Scientist: The target is a mitochondrial import inner membrane translocase subunit from Apicomplexa.

Target sequence: MDSTADPVNVAVAELVGMADMLRRIRESCWTKCIAGVKDSRMDAGEQSCVDRCVNKFLDVHQMVGNRLQEASKNGQL

Starting minibinder: PTRAEVHDEIKRRILRILKKAASSPREKRMVALAEEFLNLLAEILKAVDRRDSRRLVEALRKLFPVLDKMDAA

This is the structural model for those sequences.
Amino acid sequence: MDSTADPVNVAVAELVGMADMLRRIRESCWTKCIAGVKDSRMDAGEQSCVDRCVNKFLDVHQMVGNRLQEASKNGQL
Amino acid sequence: PTRAEVHDEIKRRILRILKKAASSPREKRMVALAEEFLNLLAEILKAVDRRDSRRLVEALRKLFPVLDKMDAA
């Protein structure tokens, strides 16, 4: 495969996907789970909220990573 | 394997590829940012597996500035 199978392009795509996931975590989990304009620390309820929300996003991320790995093995990427 | 273990293998592969390909000072600086990002993400995954919400939050706080630097580069 030509450009789509380039290892550098695959690695960059994986990084971009991870970065996008973390931006979504910031927007969806961090912003919504942190209620106040307090210090830099979160209380236990906020920490639990972030933990649950992040777990959801990690399940999606794991699926995307697996698909990229399988495509690379099959020579499609 | 845990999410952290799977990520650790992916991290090593990504860094091996990028470090081999990086030749300019700018490219090497971007690889260093990527390495820091991947290390912090590994800490996040470990914290999630352990249900350690404090470490999760700490790692996220450190990771967001790195994410912004990667966007600017």

All structures and outcomes here are computed, not measured, so real binding may differ.

What happens with L18D and D71E in the binder?

Colleague: Predicted affinity decreases sharply. In the parent, L18 rests against target A11 and D71 forms a salt bridge with target R23. The variant has no reliable pose to inspect. Placing a charge at a hydrophobic contact is a plausible cause, but the mutations aren't separated.

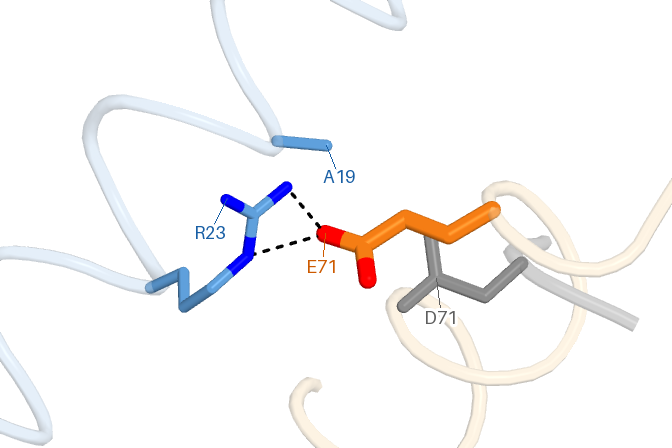
Binder mutation D71E near target A19 and R23, with the old side chain gray, the new one orange and target residues blue. Throughout, dashed lines are the polar contacts of just the one model drawn; some don't hold up in repeat predictions, and the text doesn't count them.

Scientist: What about L60Y with R61L, in helix 3?

Colleague: That variant underperforms in silico. Both original residues touch target W30. Y60 keeps that contact and adds target L22, while L61 has no steady partner. The pose shifts, perhaps to fit the tyrosine, and binder R3 loses its salt bridge to target D59.

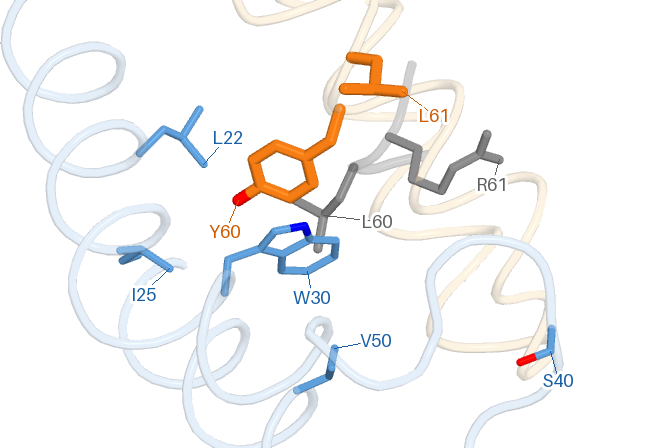
L60Y and R61L with target L22, I25, W30 and V50.

Scientist: And L45Y, in helix 2?

Colleague: The predicted effect is positive, so this becomes the parent. Tyrosine lies against target L58 as leucine did, while binder S53 and R54 gain contacts with target D51 and Q47, respectively. The larger ring may subtly change how the binder sits.

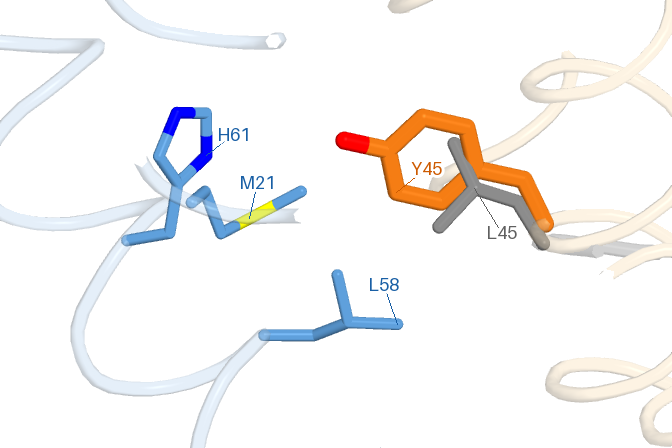
L45Y beside target M21, L58 and H61.

Scientist: How does A21V with F64H compare?

Colleague: It is computed to be unfavorable. V21 makes fuller contact with target V8 than alanine did. However, F64 lies against target R26 and W30, and histidine keeps only R26. Losing the aromatic packing may outweigh anything valine adds.

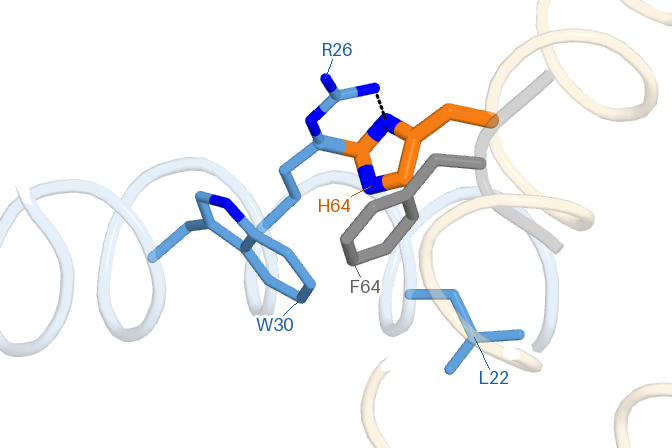
F64H near target L22, R26 and W30.

Scientist: What do L38Y and L63M do together?

Colleague: Predicted affinity decreases. Binder L38 touches target L15 and M18, whereas tyrosine reaches only L15. M63 keeps leucine's contact with target L22. Either replacement could fit less well.

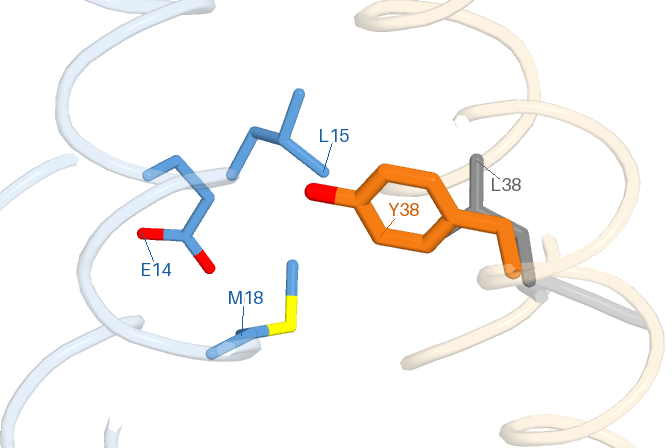
L38Y with target E14, L15 and M18.

Scientist: Suppose helix 2 takes A34Y and L38E.

Colleague: Predicted affinity is essentially unchanged, and the parent stays. The pose is different, though. Y34 keeps alanine's contact with target L15, adds M18 and hydrogen-bonds to target H61. E38 trades leucine's hydrophobic contacts for a hydrogen bond to the same histidine. This says little about either mutation in the parent's pose.

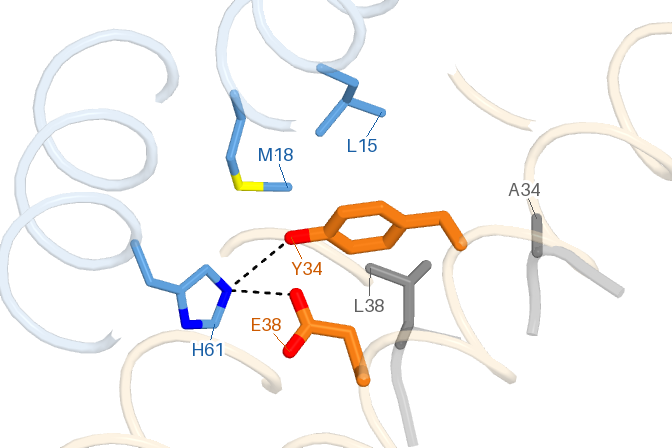
A34Y and L38E near target L15, M18 and H61.

Scientist: And R3N with L67V?

Colleague: The predicted effect is negative. Binder R3 touches target L58, pairs with D59 and hydrogen-bonds to Q62, while asparagine only grazes Q62. Binder L67 spans target A19, L22 and R23, but valine retains just L22. Both replacements seem too short.

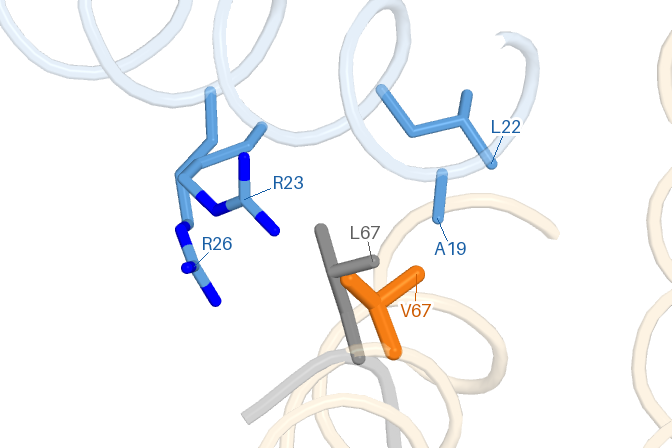
L67V among target A19, L22, R23 and R26.

Scientist: What about L41M plus R51P?

Colleague: The pair underperforms in silico. Binder position 41 keeps target L22 but loses M18. In the binder's loop, proline removes the salt bridge from R51 to target D51 and may also strain the backbone, though neither mutation is tested alone.

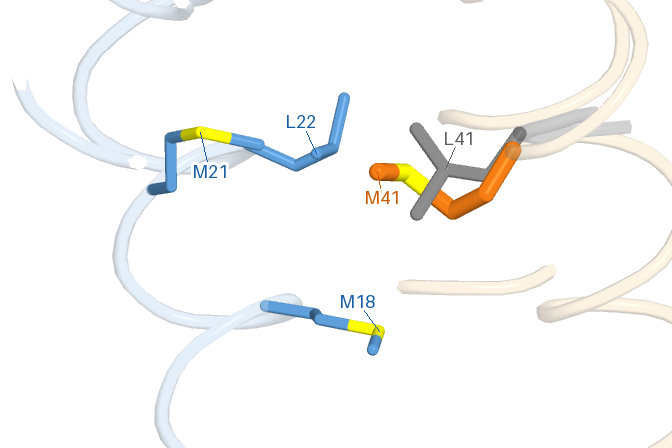
L41M beside target M18, M21 and L22.

Scientist: How does V57L fare, in helix 3?

Colleague: It is computed to be unfavorable. Valine nestles among target W30, M42, Q47 and V50. Leucine loses Q47, and nearby binder S53 and R54 lose contacts too, suggesting that its extra length pushes this end of the helix away.

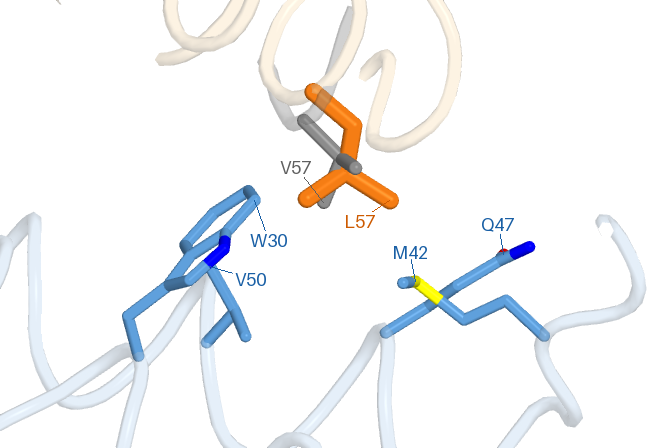
V57L among target W30, M42, Q47 and V50.

Scientist: And I14R, in helix 1?

Colleague: The predicted effect is strongly negative. Isoleucine sits against target A11. Arginine leaves it for target E14 and M18, forming a salt bridge with E14. That charge pair apparently cannot replace the fit of a compact, branched side chain.

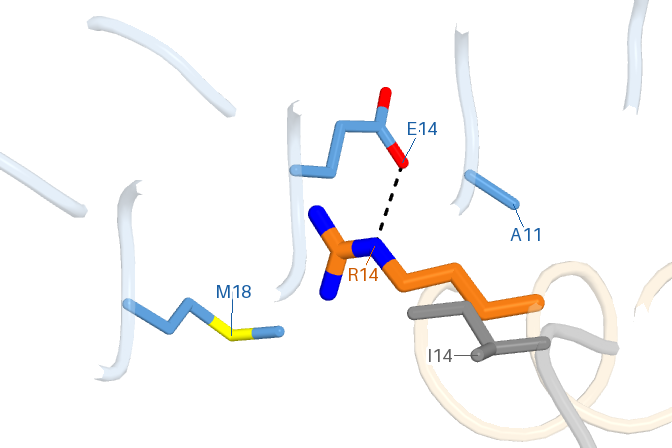
I14R near target A11, E14 and M18.

Scientist: What does L63F do?

Colleague: Predicted affinity decreases. Both side chains touch target L22, so the ring finds no new partner. Binder R3 gains a hydrogen bond to target N55, but binder H7, S53 and R54 lose contacts, possibly because the added bulk disturbs the fit.

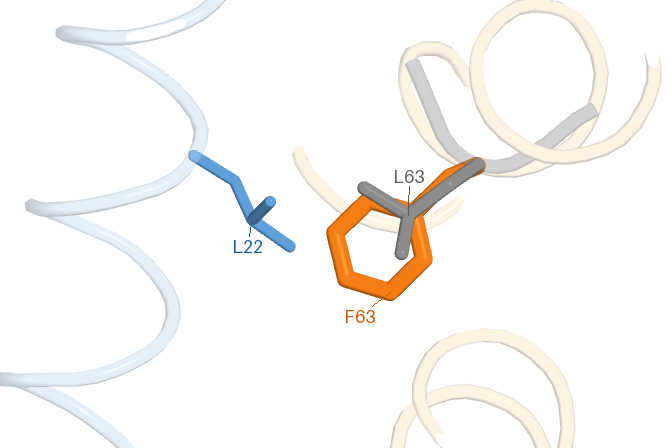
L63F beside target L22.

Scientist: What about I10A, in helix 1?

Colleague: It outperforms the parent in silico and is carried forward with L45Y. Isoleucine only brushes target E14, M18 and Q69, and alanine just brushes M18. The contacts don't explain the gain.

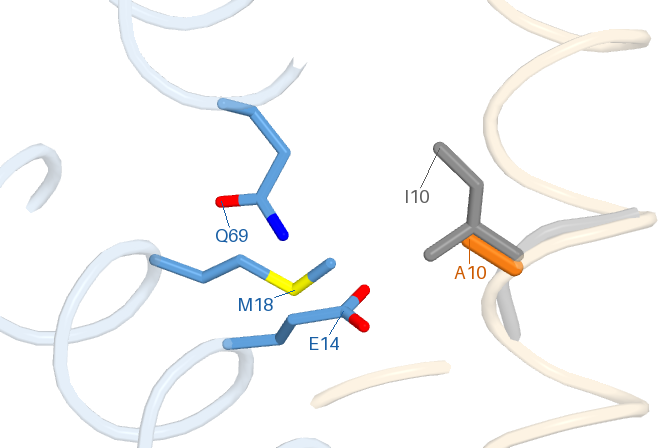
I10A with target E14, M18 and Q69.

Scientist: And F64Y on that parent?

Colleague: The mutation is computed to be unfavorable. Tyrosine contacts target L22 and R26 and hydrogen-bonds to their backbone, but gives up phenylalanine's contact with target W30. Histidine lost W30 too, which suggests that a nonpolar ring suits this spot.

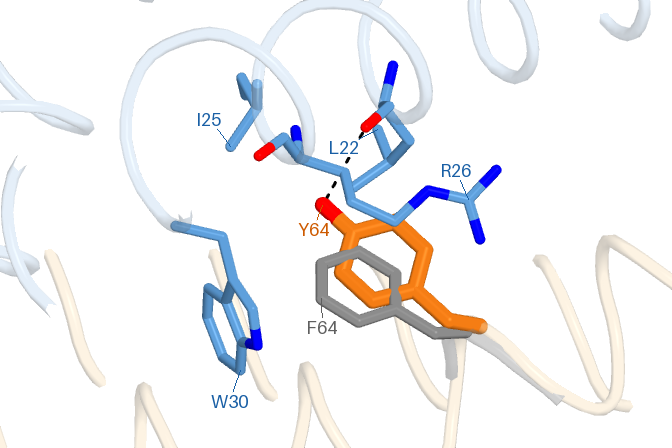
F64Y near target L22, I25, R26 and W30.

Scientist: How does V57L behave with I10A present?

Colleague: It underperforms in silico by a wide margin. Leucine keeps target W30 and M42 but loses both Q47 and V50, and binder L56 also leaves V50. Again, the site seems sized for valine.

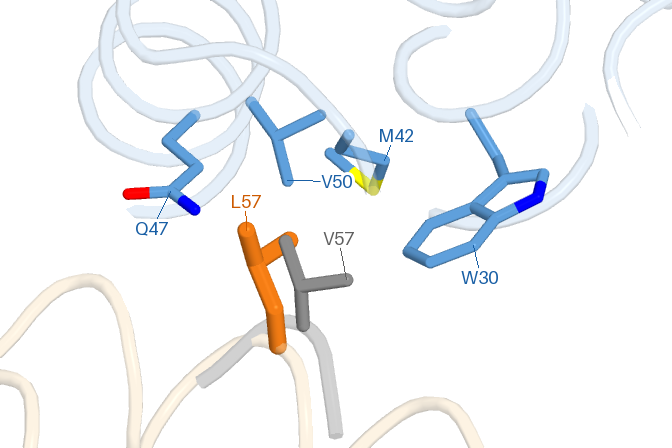
V57L with target W30, M42, Q47 and V50.

Scientist: What happens with A34L?

Colleague: Its predicted effect is negative. Leucine touches target L15 just as alanine does, while binder L18 loses target A11. In this pose, a larger residue may crowd the neighboring packing.

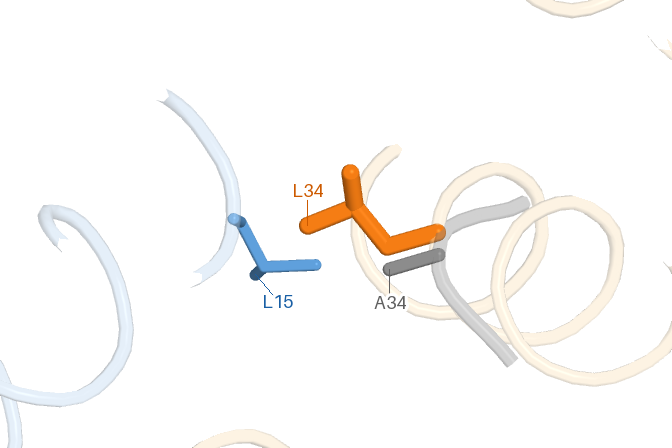
A34L beside target L15.

Scientist: And I14F?

Colleague: Predicted affinity decreases steeply. In this parent, isoleucine touches target A11 and E14, while phenylalanine touches E14 and M18. Binder R13 also loses its salt bridge to target E14. Like arginine, the ring seems too large to settle against A11.

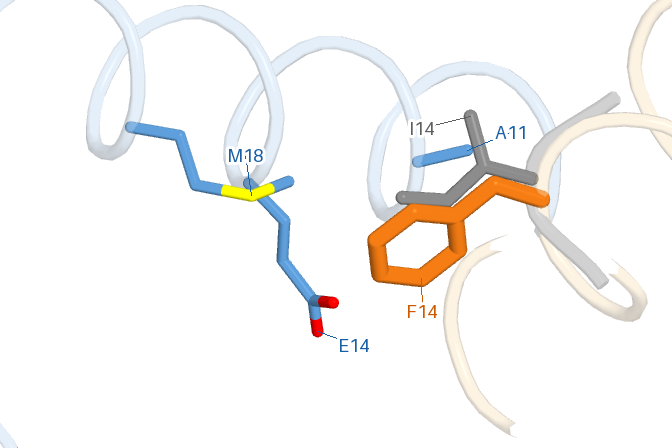
I14F near target A11, E14 and M18.

Scientist: What about L41A with I44F, in helix 2?

Colleague: Predicted affinity increases, and both mutations join the parent. Alanine gives up leucine's contact with target M18. Where I44 only skimmed target L22, F44 lies against the hydrophobic target residues V54 and L58. Among other shifts, binder Y45 leaves target L58 and binder L60 gains target I25. Alanine may make room for the ring, but the credit belongs to the pair.

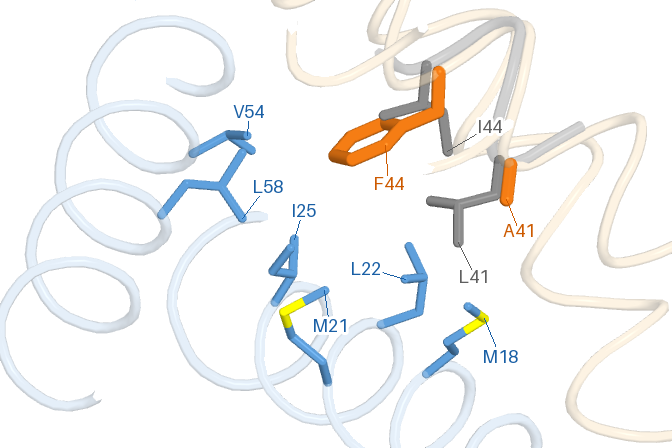
L41A and I44F among target M18, L22, I25, V54 and L58.

Scientist: And A10R?

Colleague: The predicted effect is about neutral, so alanine stays. It only grazes target E14 and M18, whereas arginine forms a salt bridge with E14 and rests on M18. Other contacts come and go, perhaps canceling the benefit. Small size alone therefore seems not to explain why alanine does better than isoleucine.

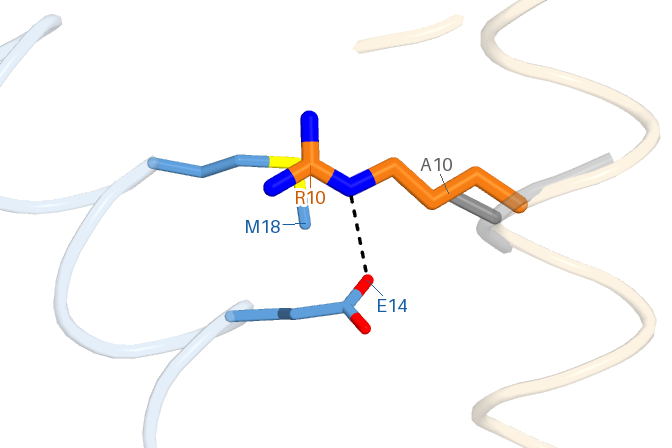
A10R beside target E14 and M18.

Scientist: Which design ranks highest overall?

Colleague: The one carrying I10A, L41A, I44F and L45Y. It far outperforms the start in silico, and its interface is predicted with confidence.

Its sequence is: PTRAEVHDEAKRRILRILKKAASSPREKRMVALAEEFLNLAAEFYKAVDRRDSRRLVEALRKLFPVLDKMDAA

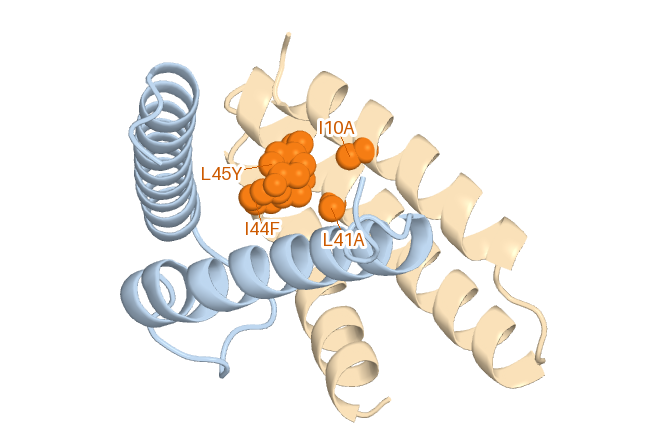
The final complex, with the target pale blue, the binder pale orange and side chains that differ from the start as orange spheres.

Scientist: So what does this target want from a binder?

Colleague: The predictions favor closely fitted hydrophobic side chains on all three binder helices. Helix 1 places branched I14 against target A11. Helix 2 lays F37 across target L15, M18, A19 and L22, and sets aromatic F44, paired with small A41, against target V54 and L58. Helix 3 meets target W30 with compact V57, L60 and the nonpolar ring of F64, while leucines 63 and 67 cover target L22.

Around that core, the modelled salt bridges join binder R3, R13 and R51 to target D59, E14 and D51, and binder D68 and D71 to target R26 and R23, respectively. Binder position 10 favors alanine or arginine over isoleucine, and tyrosine is preferred to leucine at 45, at least before F44 is present.

The predictions argue against extra bulk at binder positions 14, 57 and 63, leucine at 34 and polar rings at 64. Paired mutations also cast doubt on a charge at 18, proline at 51 and shorter residues at 3 and 67. A new salt bridge or hydrogen bond is not expected to help if it displaces well-fitted packing.